Engineer: The target is bacterial 3-hydroxybutyrate dehydrogenase: MDVVNSRVAVITGAARGIGWELAKKFAEHGAKVALIDLHQTAVNEAVELLRCEGTEALGVACDVTSEAQLKAAIDQTVQQFERIDIFINNAGLQYVSMIEEFPTEKFEQLIRVMLIAPFMAIKHVFPIMKKQKYGRIINMASINGLVGFAGKAAYNSAKHGVIGLTKVAALEAAPYGITVNALCPGYVDTPLFVIN

The starting nanobody is: QVQLQESGGGLVQPGGSLRLSCAASGFNYDDYLIYWVRQAPEKGLEWVSTISVIRGGKYYKESVKGRFTVSRDNAKNTLYLQMNSLKPEDAAQYYCATRKLNAGPPGPEYRGQGTQVTVSS

Co-folded model of the target and the binder:
């Protein structure tokens, strides 16, 4: 677990759920943590909870579907911590409907949150990680990225797409000591850290 | 001006109980995180427990979970730490502390004078 000691981890969707659990685990193992989530009040408290335990933490209220806000959050992390070693694309959203009743706008929204936002994050973090010659990017996937489930057209499409994005980014990143992986969190009961 | 005054410390046998109090004033609870830290002799400060103002949760260091309970009485502006099943390793000076909620660079931490908890074996 010392592999994350003194490393800088950025996590989207970090103020609650799996993202918050990941943030706590990185903090427990000595990482500096930047928490990105939509709502300022949730981010403020999450950051201070980590600081109580002695963690260097930063929070940014950010709509990950805004490239400008996401780039600003990445830039603020580098300004504060001088590097980004680990970036976890965890922000997610669910909407369940049969296809003929599925609002197109909801479909677009889920694609933006769970596929386009990881793309934009990778786009802006790659120059930082390539200069460092080190990086670990984790895209939170799901069994929905491998098989289909009725009612989950947008979620399933986004999670299949993010696996494709992961493969392409991994090929481009490999010469620079950067890894890009997808993780399916629903079957992990103990260490949540991705090894490869 | 933030003011914190701890009380309720004392000497207790292993397995015993104590209840600490922290009289707190000078800040808006909606804008601050308030929590318990402790310091054993020749050791650094160690976080013990936090009560969330905004999220409504209670958080504990793993070694005290299930034995300690943090609570708050808003009418009295008082934070409590109920400590049950005390162990020799719990002996320390206990402080209540507060910091303004800030996602950016951290602001100052305010602490009281502390109250001593001694557990004799």
């Amino acid at each position: 677990m010392d592999v994350v000691n003194s490393r800088v981890a950025v996590i989207t969707g970090a103020a609650r759920g799996i993202g918050w659990e990941l943030a706590k685990k990185f903090a427990e193992h000595g990482a500096k943590v930047a928490l990105i989530d939509l709502h300022q009040t949730a981010v403020n408290e999450a950051v201070e909870l980590l600081r109580c335990e002695g963690t260097e933490a930063l929070g940014v209220a950010c709509d990950v579907t805004s490239e400008a806000q996401l780039k600003a959050a990445i830039d603020q992390t580098v300004q504060q911590f001088e590097r980004i070693d680990i970036f976890i694309n965890n922000a997610g959203l669910q909407y369940v409907s049969m296809i003929e009743e599925f609002p197109t706008e909801k479909f677009e929204q889920l694609i933006r949150v769970m596929l386009i936002a990881p793309f934009m994050a990778i786009k802006h973090v790659f120059p930082i990680m390539k200069k460092q010659k080190y990086g670990r990017i984790i895209n939170m996937a799901s069994i929905n990225g491998l098989v289909g489930f009725a009612g989950k057209a947008a979620y399933n499409s986004a999670k299949h797409g993010v696996i494709g994005l992961t493969k392409v980014a991994a090929l481009e990143a490999a010469p620079y000591g950067i890894t890009v992986n997808a993780l399916c969190p629903g079957y992990v009961d103990t260490p949540l850290f991705v090894i490869n | 001006q933030v003011q914190l005054q701890e009380s309720g410390g004392g000497l207790v046998q292993p397995g015993g109980s104590l209840r600490l109090s922290c009289a707190a004033s000078g800040f808006n609870y909606d804008d601050y995180l308030i929590y318990w830290v402790r310091q054993a002799p020749e050791k650094g400060l160690e976080w013990v427990s936090t009560i969330s103002v905004i999220r409504g949760g209670k958080y504990y260091k793993e070694s005290v979970k299930g034995r300690f309970t943090v609570s708050r009485d808003n009418a009295k502006n008082t934070l409590y730490l109920q400590m049950n099943s005390l162990k020799p390793e719990d002996a320390a000076q206990y402080y209540c502390a507060t910091r303004k909620l800030n996602a950016g660079p951290p602001g100052p931490e305010y602490r009281g004078q502390g109250t001593q908890v001694t557990v004799s074996s």

Analyst: Every structure and effect described here is a computed prediction, not a measurement.

Engineer: Numbering sequentially along each chain, what comes of changing binder tyrosine 35 to arginine and arginine 99 to glycine?

Analyst: The pair is expected to hurt. In CDR1, position 35 rests against target Cys52 with either side chain. In CDR3, Arg99 forms a salt bridge with target Glu48, which glycine cannot replace. Losing that charge pair is a plausible cause, though neither change is tested alone.

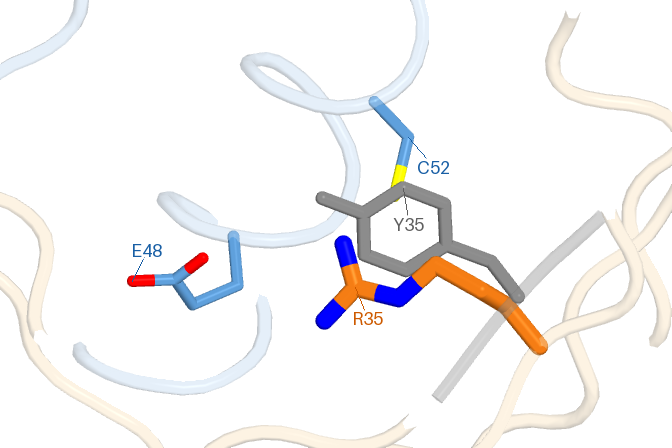
Tyrosine 35 to arginine near target Glu48 and Cys52, with the old side chain gray, the new one orange and target residues blue. Throughout, dashed lines are the polar contacts of just the one model drawn; the text counts only contacts that most of the models share.

Engineer: What about proline 106 to aspartate, in CDR3?

Analyst: That is expected to hurt badly. Pro106 lies against target Arg51. Aspartate might seem a natural partner for arginine, yet the candidate has no reliable placement on the target. The proline ring may supply both a contact surface and a restraint on the loop.

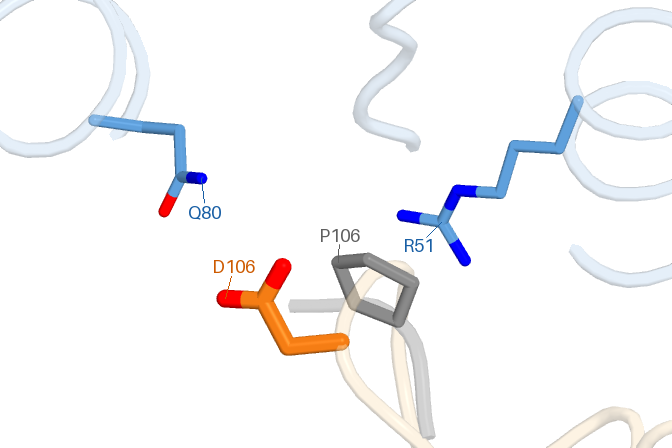
Proline 106 to aspartate, overlaid on the earlier pose, with target Arg51 and Gln80.

Engineer: And arginine 55 to serine, in CDR2?

Analyst: It is expected to hurt. Arg55 makes a salt bridge and a backbone hydrogen bond to target Glu45, and also bonds to the backbone of target Ala15. With serine, the binder's position becomes uncertain, perhaps because so short a side chain leaves this patch uncovered.

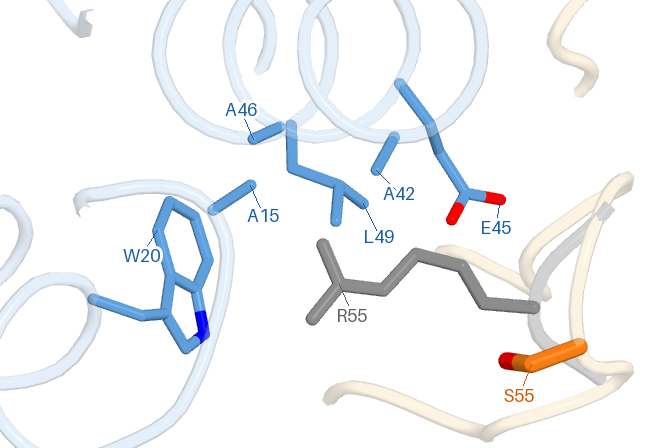
Arginine 55 to serine, overlaid on the earlier pose, with target residues including Ala15 and Glu45.

Engineer: Suppose the changes are arginine 55 to leucine and proline 105 to lysine?

Analyst: Together they are expected to help, and this candidate becomes the template for further changes. Leu55 gives up the salt bridge but keeps the backbone bond, nestling against target Trp20, Ala42, Glu45 and Ala46. Binder Tyr59 also gains a hydrogen bond to target Trp20. Position 105, in CDR3, only grazes target Arg51 and Gln80 either way. Leucine's fit to a largely nonpolar patch is a reasonable explanation, but lysine's share cannot be separated.

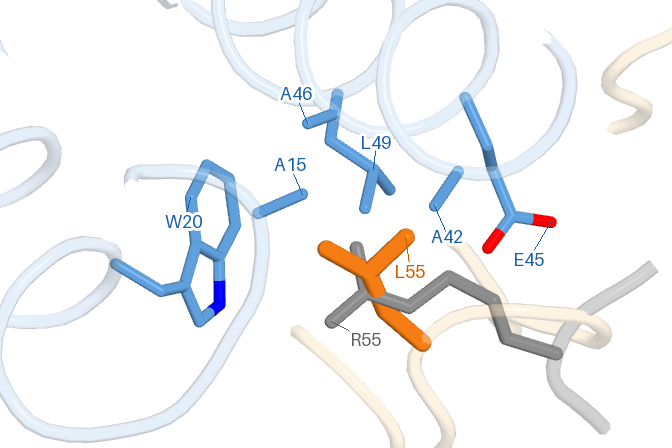
Arginine 55 to leucine among target Ala15, Trp20, Ala42, Glu45, Ala46 and Leu49.

Engineer: On that template, how does leucine 33 to aspartate fare?

Analyst: It is expected to hurt severely. This CDR1 leucine sits against target Glu48 and Leu49, and no dependable arrangement emerges with aspartate. A negative charge probably suits neither the acidic neighbor nor the hydrophobic one.

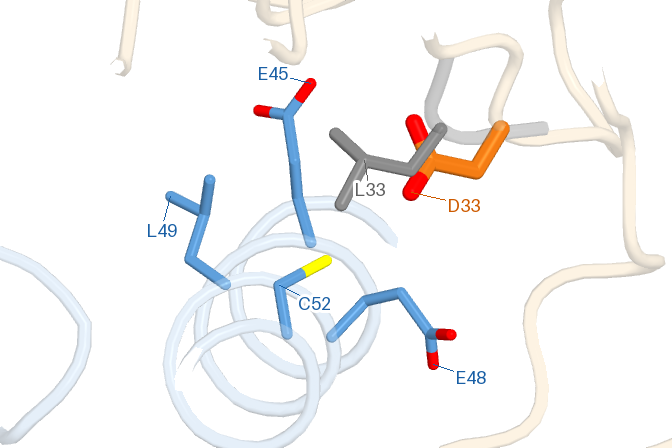
Leucine 33 to aspartate beside target Glu45, Glu48, Leu49 and Cys52.

Engineer: What happens in CDR3 with leucine 101 to threonine and proline 106 to leucine?

Analyst: This combination is expected to hurt greatly. Leu101 spans target Asn44, Glu45 and Glu48, whereas threonine misses Glu48. Position 106 leaves target Arg51 for Asn44 and Glu48. The binder shifts, and its Leu33 and Tyr35 lose target Leu49 and Cys52, respectively. Either change could be reshaping the loop.

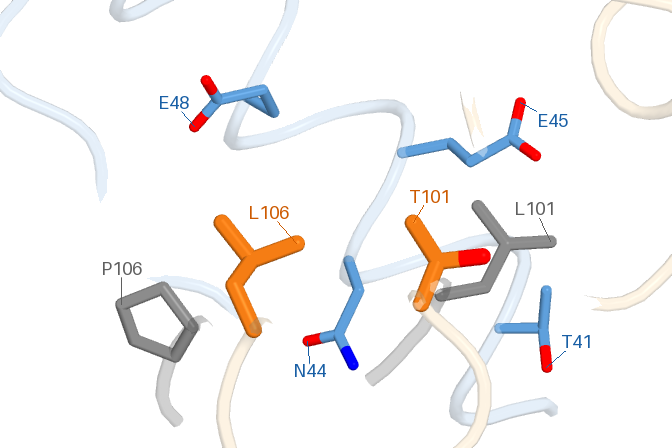
Leucine 101 to threonine and proline 106 to leucine, with the old binder overlaid on the new pose, near target Asn44, Glu45 and Glu48.

Engineer: How about leucine 55 to aspartate?

Analyst: Aspartate is expected to hurt. It holds no lasting contact where leucine covers target Trp20 and the nearby alanines, and binder Ile54 and Tyr59 lose their hydrogen bonds. A carboxylate is likely a poor match for a nonpolar patch bordered by target Glu45.

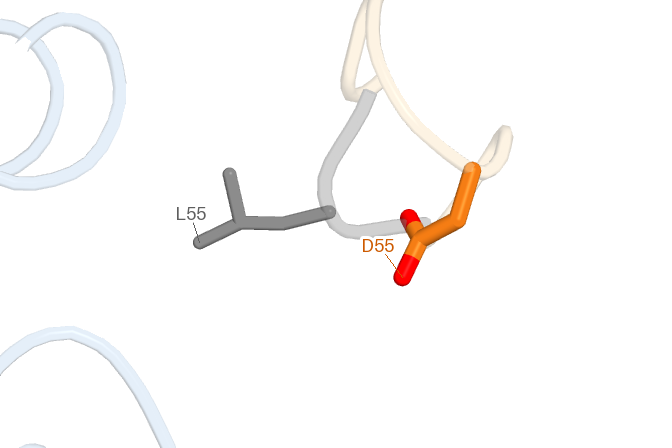
Leucine 55 to aspartate, with the old binder overlaid on the new pose.

Engineer: Also in CDR2, what of valine 53 to threonine with glycine 56 to lysine?

Analyst: They are expected to make little difference, so the template stays. Position 53 bonds to target Glu45 through its backbone, which threonine preserves. Gly56 only brushes that glutamate, and lysine finds no stable partner. Binder Ser52 and Leu55 trade some contacts, with no evident net effect.

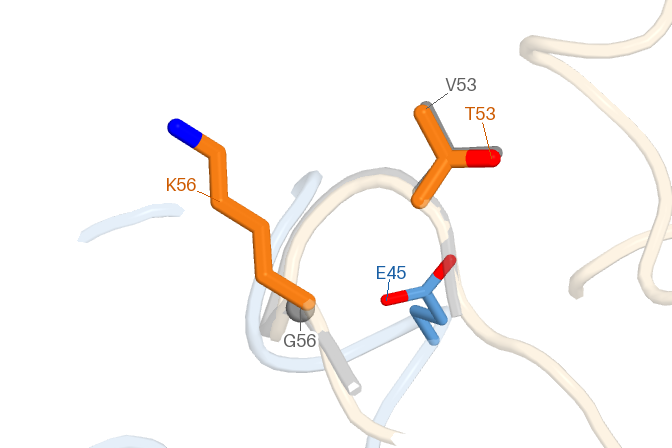
Valine 53 to threonine and glycine 56 to lysine near target Glu45.

Engineer: And leucine 101 to phenylalanine with alanine 103 to serine?

Analyst: These are expected to hurt a great deal. Phe101 keeps target Asn44 and Glu45 but loses Glu48. In CDR3, the backbone of Ala103 bonds to target Asn44, Arg51 and Gly59, and serine retains none of this. Added bulk at either position may lift the loop away.

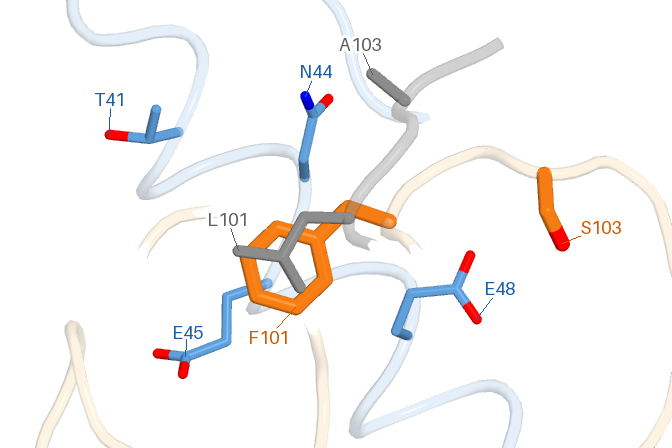
Alanine 103 to serine and leucine 101 to phenylalanine, with the old binder overlaid on the new pose, near target Asn44, Glu45 and Glu48.

Engineer: What does leucine 55 to phenylalanine do alongside leucine 101 to tyrosine?

Analyst: The pairing is expected to hurt sharply. Both leucines lie against the target helix carrying Glu45, and the candidate cannot be placed with confidence. Rigid rings may fit less easily there, though the blame cannot be assigned to one.

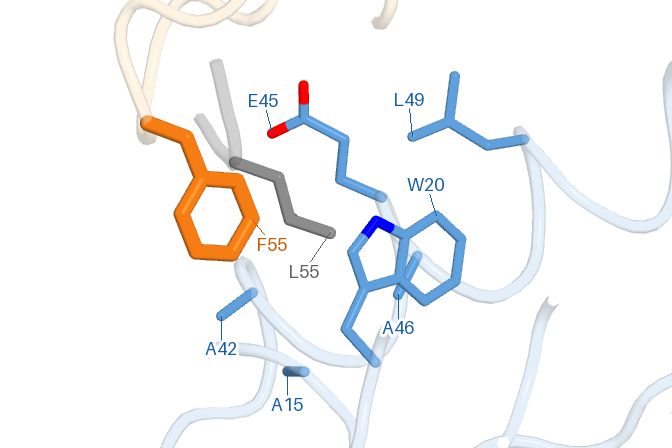
Leucine 55 to phenylalanine with target residues including Trp20, Ala42, Glu45 and Ala46.

Engineer: How do valine 53 to tyrosine and alanine 103 to tyrosine turn out?

Analyst: They are expected to hurt substantially. Tyr53 keeps the backbone bond to target Glu45. Tyr103 leans on target Gln40 and Asn44, but the backbone bonds to Asn44, Arg51 and Gly59 disappear. That suggests crowding at 103, without excluding a cost at 53.

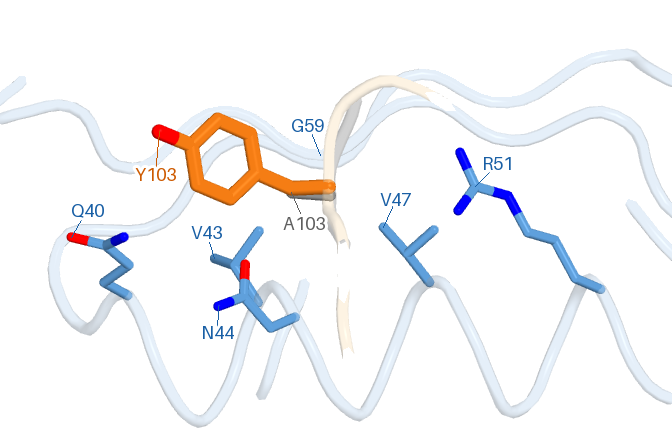
Alanine 103 to tyrosine with target residues including Gln40, Asn44, Arg51 and Gly59.

Engineer: What about alanine 103 to glycine?

Analyst: Glycine is expected to help, and it joins Leu55 and Lys105 in the template. Alanine's packing against target Asn44 and Gly59 goes, while the backbone bonds to Asn44, Arg51 and Gly59 remain. No new contact explains the gain. Possibly, removing the methyl group lets the loop make those bonds with less strain.

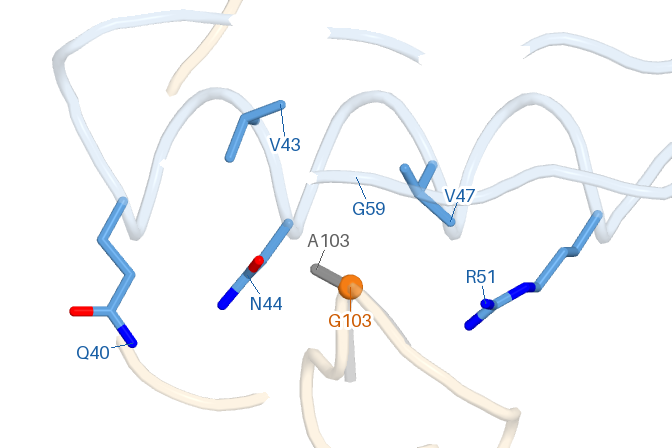
Alanine 103 to glycine with target residues including Asn44, Val47, Arg51 and Gly59.

Engineer: Next door, what follows from asparagine 102 to arginine?

Analyst: This change is expected to hurt. The Asn102 backbone bonds to target Glu48 and Arg51, whereas arginine merely skims Thr41 and Asn44. The binder moves, gaining other CDR3 backbone bonds but losing CDR1 contacts with target Leu49 and Cys52. Asparagine may support the loop shape that presents its backbone.

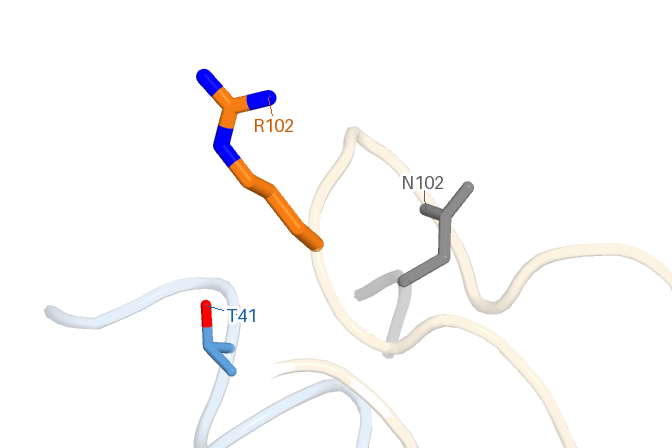
Asparagine 102 to arginine, with the old binder overlaid on the new pose, near target Thr41.

Engineer: Back in CDR1, how does leucine 33 to tryptophan do?

Analyst: It is expected to hurt heavily. Tryptophan keeps target Glu48 and Leu49 and even reaches Cys52. However, binder Tyr35 loses that cysteine, and binder Thr50 and Ser52 lose target Leu49. The large ring seems to win its contact by displacing its neighbors.

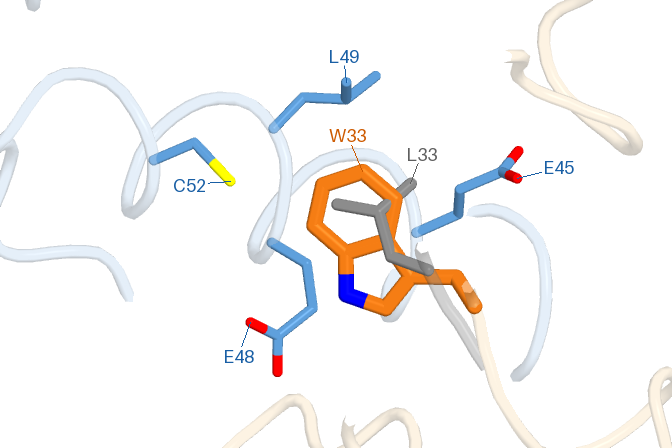
Leucine 33 to tryptophan beside target Glu45, Glu48, Leu49 and Cys52.

Engineer: And leucine 101 to serine with proline 106 to tyrosine?

Analyst: Together these are expected to hurt badly. Leu101 and Pro106 normally meet the target helix from Asn44 to Arg51, and without them there is no trustworthy placement. They flank the hydrogen-bonding stretch of CDR3 and may brace it, though their effects here are entangled.

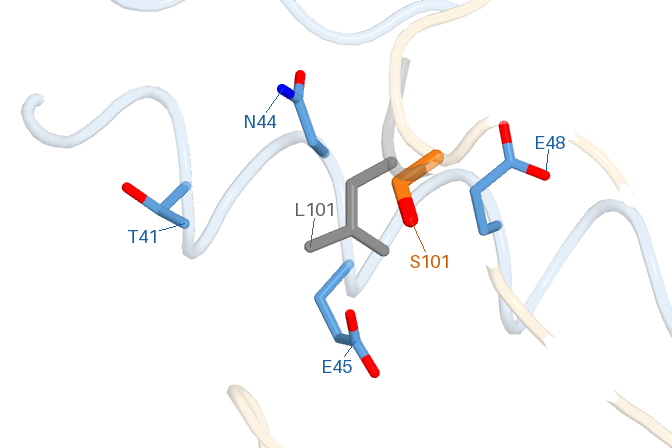
Leucine 101 to serine near target Thr41, Asn44, Glu45 and Glu48.

Engineer: In CDR2, what about serine 52 to phenylalanine plus leucine 55 to aspartate?

Analyst: That pair is expected to hurt severely. Phe52 touches target Glu45 and Leu49 but lacks serine's hydrogen bond to the glutamate, while Asp55 makes no persistent contact. Binder Trp47 gains target Leu49 as binder Leu33 and Thr50 lose it. Aspartate is already unfavorable alone on the previous template, and the ring may add crowding.

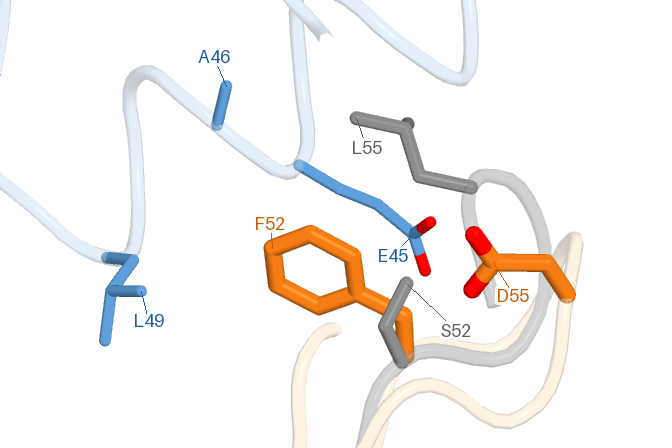
Leucine 55 to aspartate and serine 52 to phenylalanine, with the old binder overlaid on the new pose, near target Glu45, Ala46 and Leu49.

Engineer: And serine 52 to phenylalanine by itself?

Analyst: Even with Leu55 intact, it is expected to hurt greatly. The candidate finds no convincing position on the target. Serine's small hydroxyl side chain probably suits a tight space by target Glu45 and Leu49, where a ring adds bulk and cannot make the same bond.

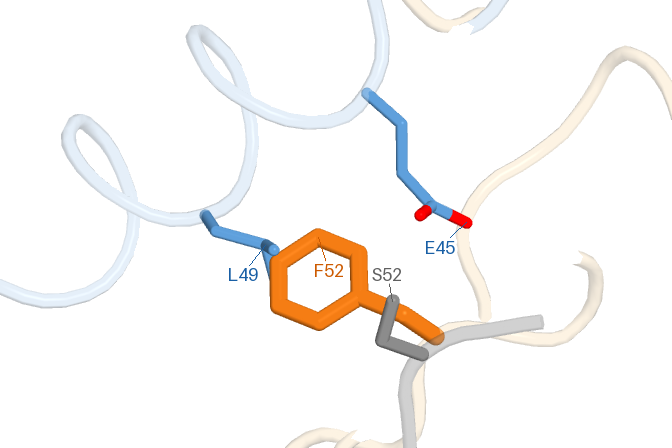
Serine 52 to phenylalanine, overlaid on the earlier pose, with target Glu45 and Leu49.

Engineer: What is the effect of isoleucine 54 to glutamine?

Analyst: It is expected to be roughly neutral, so the template keeps isoleucine. Glutamine meets the same target residues, Thr41, Ala42 and Glu45, and preserves the backbone bond to Glu45. This CDR2 position appears to tolerate a polar side chain.

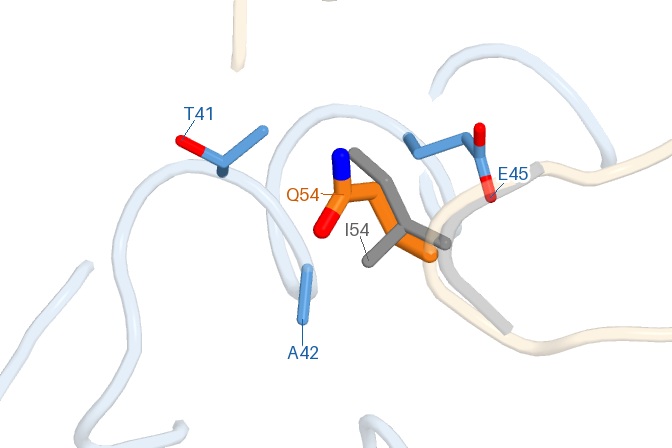
Isoleucine 54 to glutamine beside target Thr41, Ala42 and Glu45.

Engineer: Which design comes out best overall?

Analyst: The one combining arginine 55 to leucine, proline 105 to lysine and alanine 103 to glycine. Relative to the start, these changes are expected to help greatly, and the interface is predicted with confidence.

Its sequence is: QVQLQESGGGLVQPGGSLRLSCAASGFNYDDYLIYWVRQAPEKGLEWVSTISVILGGKYYKESVKGRFTVSRDNAKNTLYLQMNSLKPEDAAQYYCATRKLNGGKPGPEYRGQGTQVTVSS

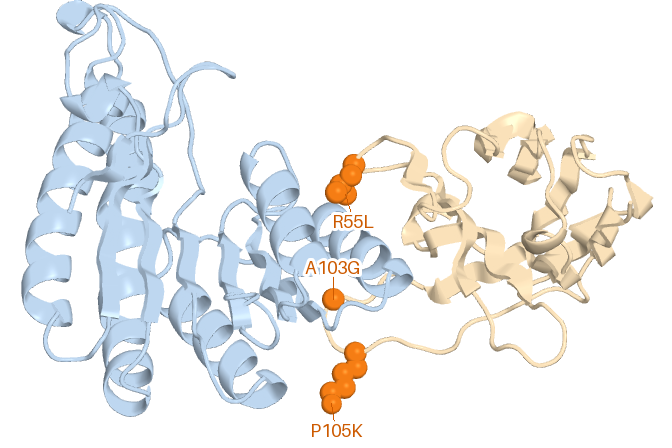
The whole final complex, with the target pale blue, the binder pale orange and side chains that differ from the start as orange spheres.

Engineer: So what does this target want from a binder?

Analyst: The predictions favor a close fit along the target helix from Thr41 to Glu53. In binder CDR2, that means leucine at 55 for the patch by target Trp20, a small hydrogen-bonding serine at 52, and backbone bonds from 53 through 55 to target Glu45. Positions 53, 54 and 56 show some tolerance. In CDR1, position 33 favors a medium-sized hydrophobic residue. Binder Tyr35, Trp47, Thr50 and Tyr59 complete the cover over target Leu49 and Cys52, though none is tested alone.

In CDR3, the predictions favor Asn102, Gly103 and Pro106, in a loop whose backbone bonds to target Asn44, Glu48, Arg51 and Gly59. Binder Arg99 and Leu101 look worth keeping against target Glu48, on evidence from paired changes only. They disfavor aspartate at binder positions 33, 55 and 106, serine at 55, arginine at 102, large rings at 33 and 52, and probably added bulk at 101 or 103.